# A nanobody interface on a Streptosporangium recombinase

The target is a recombinase family protein from an unclassified Streptosporangium, possibly a single domain of it. The site is largely helical, with contributions from nearby loops, and the binder is a 122-residue nanobody. All structures and binding outcomes here are computed, not measured.

Target sequence: MRRTIAYARVSTRDQNPQLQLDALAEDGYDVLVQEKISSRLRGDRPEFAAALASLRPGDTLKFWKSDRWGRSAAHVLTVVTELRERGVKVVSLAENFDLDTKEGRFMFAVLAAAAEYELVAHGAARRAPG

Starting nanobody: QVQLVETGGGLVQAGGSLRLSCAASGNTFIILGMGWYRQAPGKQRELVAAILVNGRTDYADSVQGRFTISRDNAKNAVYLQMNSLTPEDTAVYFCNAVALTPGPGFTLEFYWGQGTQVTVSS

Numbering is sequential along each chain and follows no antibody scheme. Every swap is in the binder, and each mutant is compared with the parent, the best design so far. Both chains have an F106, so these are distinguished as binder F106 and target F106.

## CDR3 and its neighbours

The first mutant carries L108M, replacing a CDR3 leucine that grazes target K65, M107 and L111. The swap is predicted to leave binding about as it is, and the parent stays. The methionine rests against L111 and its backbone hydrogen-bonds to K65, while binder L47 reaches target F106. One flexible hydrophobic residue apparently substitutes for another.

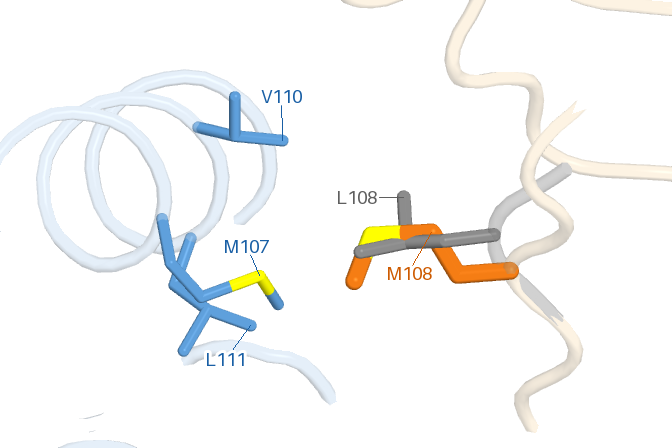
L108M beside target M107, V110 and L111, with the old side chain gray, the new one orange and target residues blue. The close-ups each come from a single predicted structure, whose polar contacts are dashed; a bond that most other predictions lack is treated as absent in the text.

The next combines L52Q, Y59R, N96D and F106H. Binder L52 lies against target F106, A109 and V110, the Y59 backbone hydrogen-bonds to K102, and N96 has no steady partner. Binder F106 nestles among target R71, S72, A73 and V76. With these swaps, the nanobody is expected to grip worse. No reliable pose emerges; making two hydrophobic contacts more polar may be responsible.

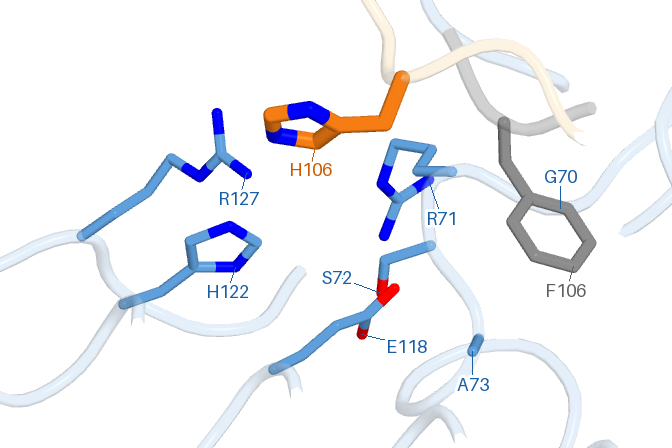
F106H, laid onto the parent's pose, with target R71, S72 and A73.

V53L, G105D, F106W and L108R alter binder F106 along with three light contacts: V53 to target A113, G105 to R71, and L108 as above. This sequence is modelled to bind more loosely. Its placement is uncertain, and the effects of added bulk and added charge cannot be separated.

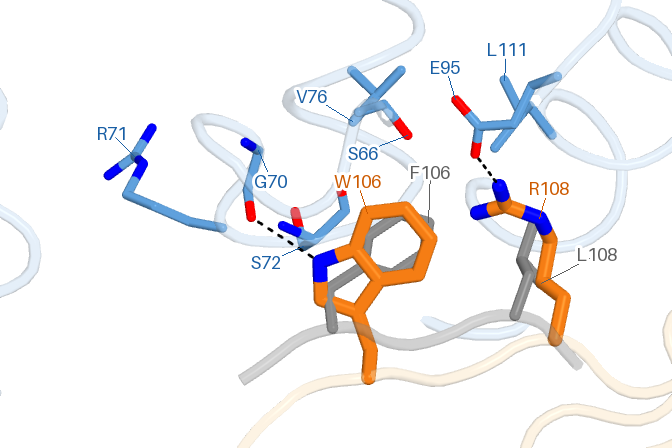
F106W and L108R near target R71, V76 and L111.

F106G alone removes the ring lying against target R71, S72, A73 and V76. The predicted effect is unfavorable, with no dependable pose. Glycine leaves that patch uncovered and loosens the loop, so the ring probably serves as an anchor.

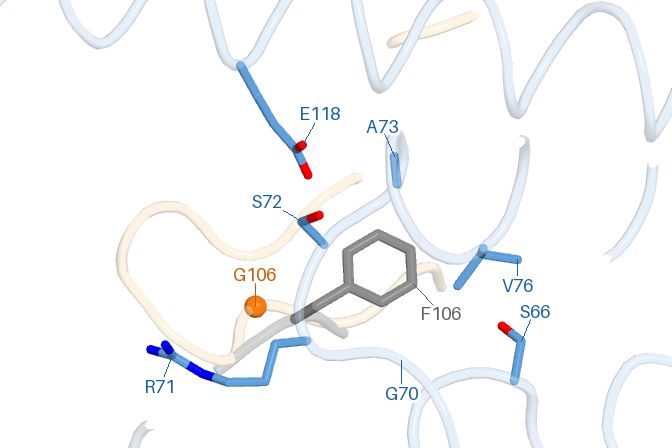
F106G with target R71, S72, A73 and V76.

V98I, L100F and F106K change the same ring, a valine touching target V110 and a leucine skirting E118. The variant shows poorer computed binding and no settled orientation. Losing the ring could suffice to explain this, so little is learned about the other swaps.

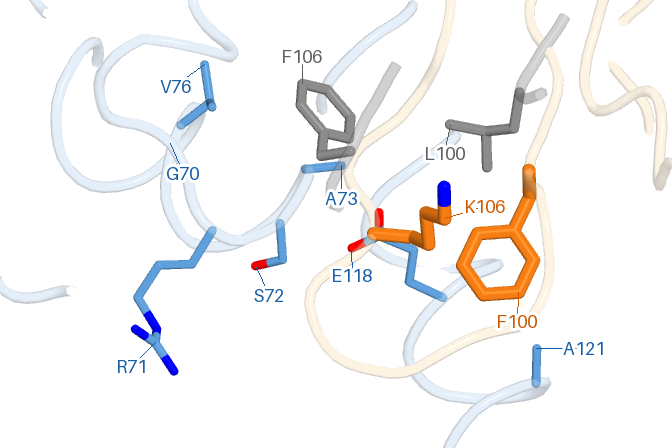
F106K and L100F near target R71, V76 and E118.

L52M, F106L and T107V replace two hydrophobic contacts and a threonine that brushes target D67. The predicted interaction suffers, and the complex is poorly defined. Leucine may be an inadequate stand-in for a flat ring, although this mutant does not isolate it.

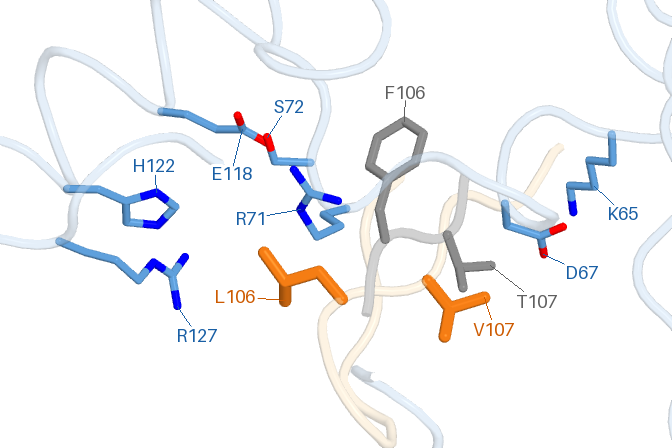
F106L and T107V, laid onto the parent's pose, near target D67, R71 and S72.

## Contacts along the target helix and its flank

I30L, N54V, V98T and G105Q come together. Binder I30 leans on target Y117, N54 has no steady contact, V98 meets V110, and G105 grazes R71. The set leaves predicted binding roughly unchanged and is not kept. T98, shaped like valine, still meets V110, and binder L47 gains target K102. L30, V54 and Q105 have no stable partners, suggesting that the contact between binder I30 and target Y117 is dispensable.

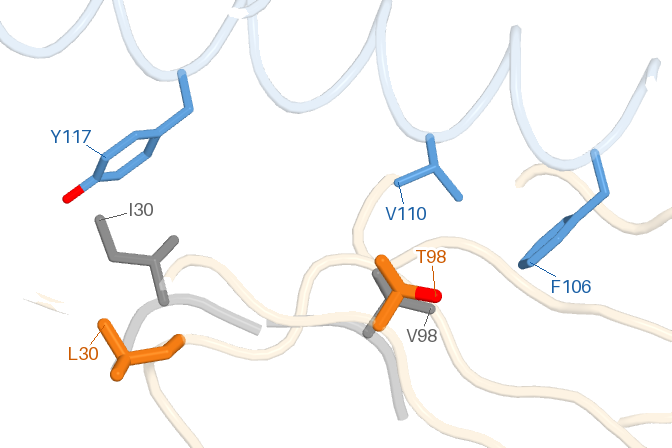
V98T and I30L with target F106, V110 and Y117.

I30V, L32V and L108Q alter residues touching target Y117, the V110 and A114 pair, and the edge of L111, respectively. With them, the modelled grip is worse, and no pose is trustworthy. Shorter side chains and a polar amide may cover this nonpolar face less well.

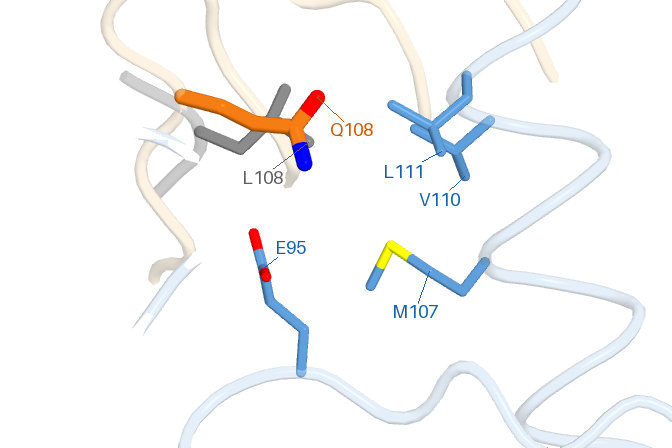
L108Q near target E95, M107, V110 and L111.

F106N puts a small amide in place of the ring beside target A73 and V76. This sequence is predicted to bind more loosely and cannot be placed reliably. As with glycine, the likely cause is lost nonpolar surface.

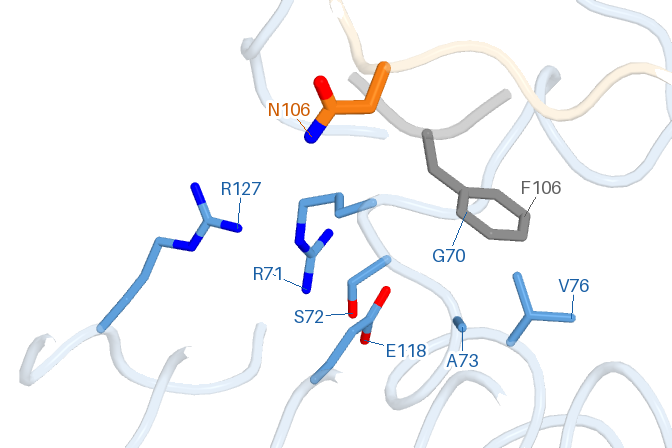
F106N, laid onto the parent's pose, with target R71, S72, A73 and V76.

In A50E, Y59Q, P104E and F106Q, the binder changes an alanine against target F106, the tyrosine whose backbone meets K102, a proline without a steady partner, and its own CDR3 ring. The computed effect is unfavorable, and the pose is unresolved. Besides losing the ring, the mutant puts a charge where the target offers an aromatic surface, which may add to the cost.

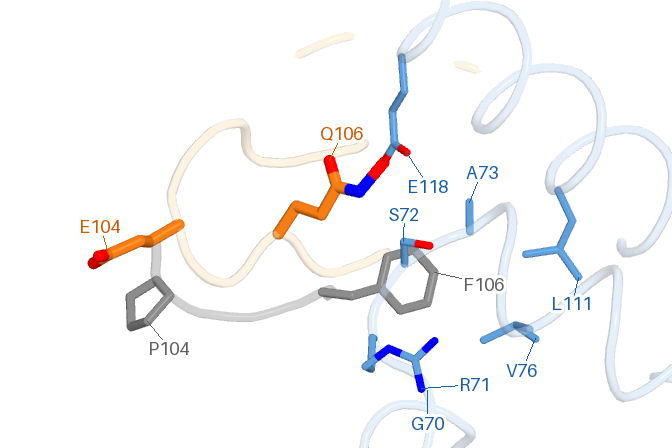
F106Q and P104E near target R71, V76 and L111.

L52F, V98I and F110W enlarge three residues: the first two both touch target V110, and the third touches M107. The variant shows poorer predicted binding, with no clear docking arrangement. Crowding is plausible but cannot be pinned on one swap.

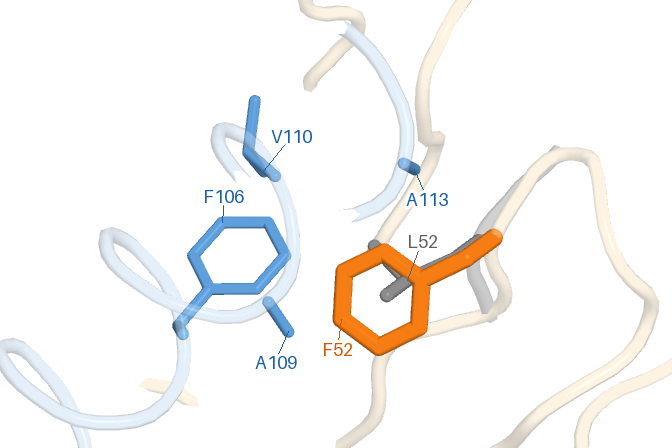
L52F with target F106, A109, V110 and A113.

I30W, N96V and L108Q replace the isoleucine at target Y117, an unengaged asparagine and the leucine near L111. The modelled interaction suffers, leaving the pose in doubt. Both mutants with L108Q fare this way, though neither tests it alone.

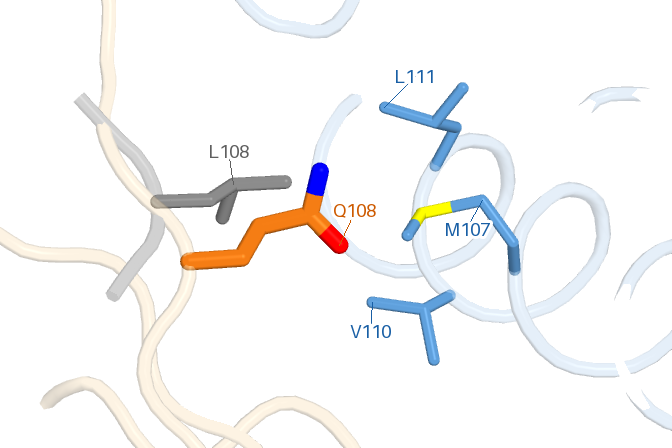
L108Q beside target M107, V110 and L111.

## The CDR3 tip and the CDR2 face

F106K, now by itself, exchanges the ring near target R71 and V76 for a positively charged chain. It is predicted to weaken binding and yields no credible pose. Repulsion from R71 may contribute, but glycine and asparagine also fall short, making the missing ring the simpler explanation.

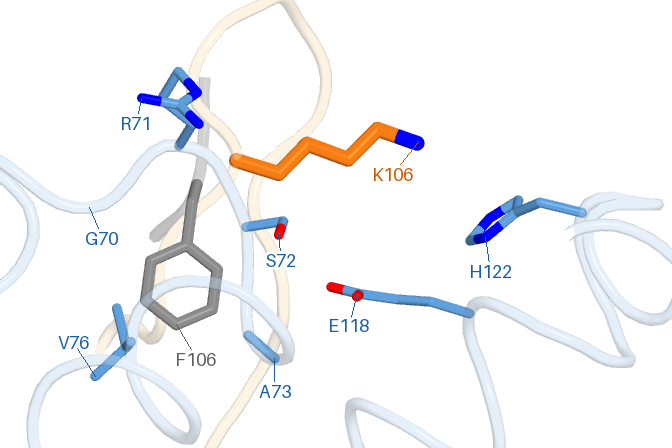
F106K with target R71, S72, A73 and V76.

L108T shortens the leucine that lightly meets target K65, M107 and L111. With it, the binder is expected to grip worse, and its position becomes uncertain. Since methionine is tolerated, this site probably needs a longer nonpolar side chain, despite the parent's faint contacts.

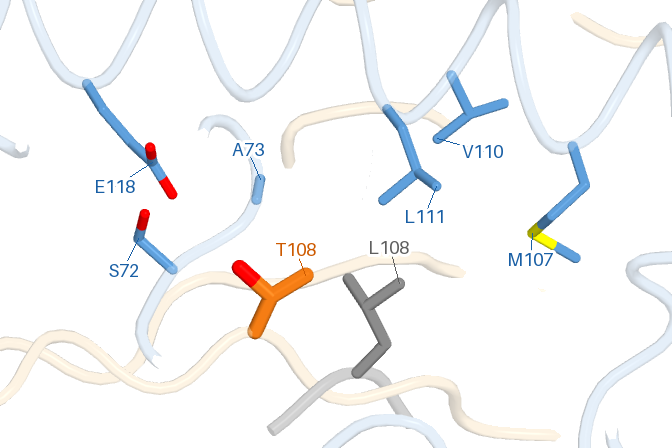
L108T near target M107, V110 and L111.

D58F replaces a CDR2 aspartate that forms a salt bridge with target K102. This sequence is predicted to bind far more tightly and becomes the parent. The new ring lies across target R105, F106 and A109, while binder L47 gains K102 and binder F106 gains L111. An exposed salt bridge competes with water and often contributes little, so burying this helical patch is probably worth much more.

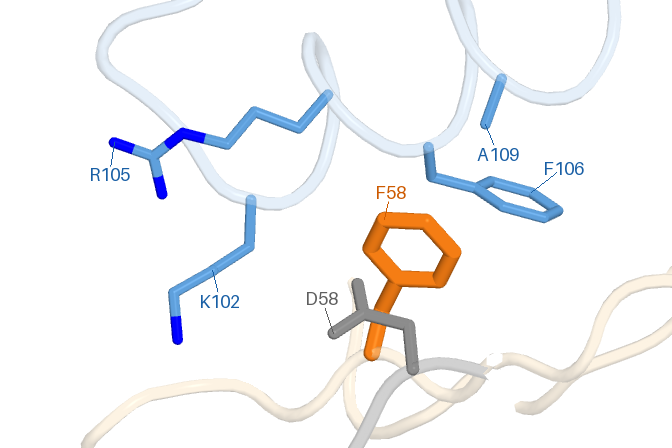
D58F with target K102, R105, F106 and A109.

## CDR3 beside target D67

V98I, P104G and T107K are made on the F58 parent, where V98 touches target F106 and V110, P104 has no steady partner, and T107 brushes D67. The predicted effect is favorable, and all three carry forward. I98 keeps both contacts, G104 stays unengaged, and binder F106 adds target G70. K107 forms a salt bridge with D67, though close to the like-charged R68. Charge pairing, fuller packing or a freer loop could each contribute.

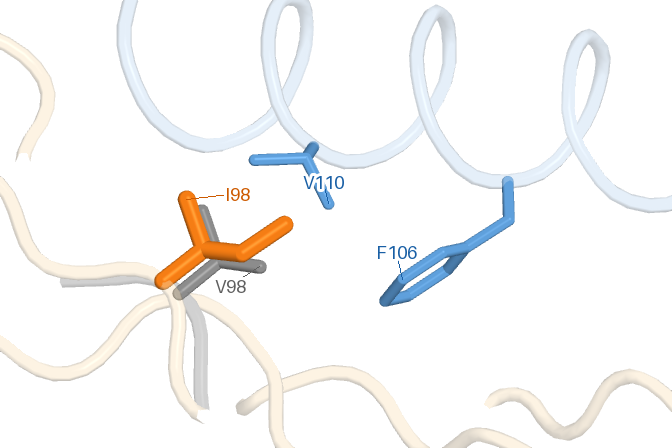
V98I with target F106 and V110.

I30G, G33A, T101R and K107G remove the contact with target Y117 and the lysine paired with D67, and alter two residues without steady partners, G33 and T101. The variant shows better computed binding and becomes the parent. R101 takes over the D67 salt bridge, despite the nearby positive charges of target K65 and R68. G107 only grazes D67, and G30 has no lasting contact. A33 now meets target F106, binder L47 shifts to that ring from K102, and binder F110 loses a contact with K65. Closer packing around the ring and the relocated charge are both plausible causes.

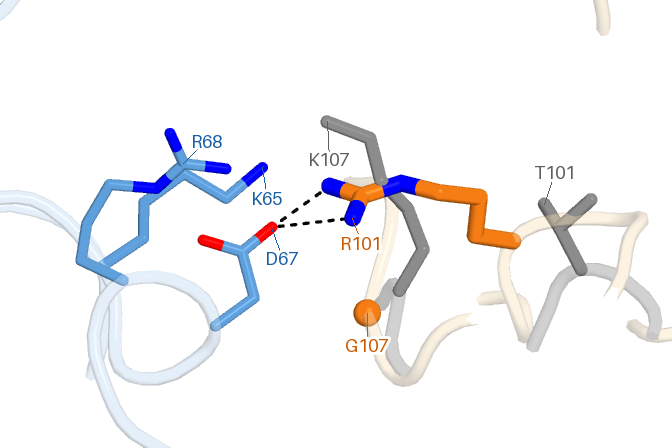
T101R and K107G with target K65, D67 and R68.

## The assembled interface

This last mutant is the best overall, with a confident modelled interface and far better predicted binding than the start. It carries I30G, G33A, D58F, V98I, T101R, P104G and T107G.

Final nanobody: QVQLVETGGGLVQAGGSLRLSCAASGNTFGILAMGWYRQAPGKQRELVAAILVNGRTFYADSVQGRFTISRDNAKNAVYLQMNSLTPEDTAVYFCNAIALRPGGGFGLEFYWGQGTQVTVSS

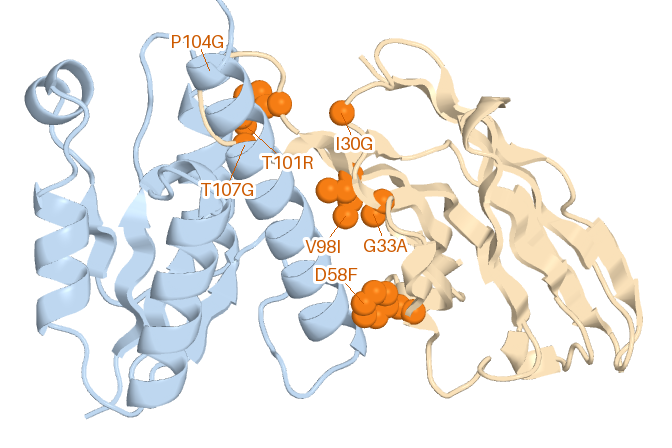
The final complex, with the target pale blue, the binder pale orange and side chains that differ from the start as orange spheres.

The predictions favor broad nonpolar coverage of the target helix. Binder A33, L47, A50, F58 and I98 surround target F106, while L32, L52 and L100 extend the coverage over A109, V110, A113, A114 and Y117, and binder F110 covers M107. The clearest single gain is phenylalanine in place of aspartate at binder position 58. On the flank, the predictions favor phenylalanine at binder position 106, against target R71 to A73 and V76, and leucine or methionine at 108, against L111.

Polar contacts complete the modelled interface: binder D61 and the Y59 backbone hold target K102, and the L108 backbone meets K65. A positive side chain reaching target D67, from binder position 101 or 107, accompanies both later gains but is never tested alone. The swaps to avoid are small, polar or charged replacements for binder F106 and threonine at 108; on weaker evidence, so is enlarging several helix contacts at once.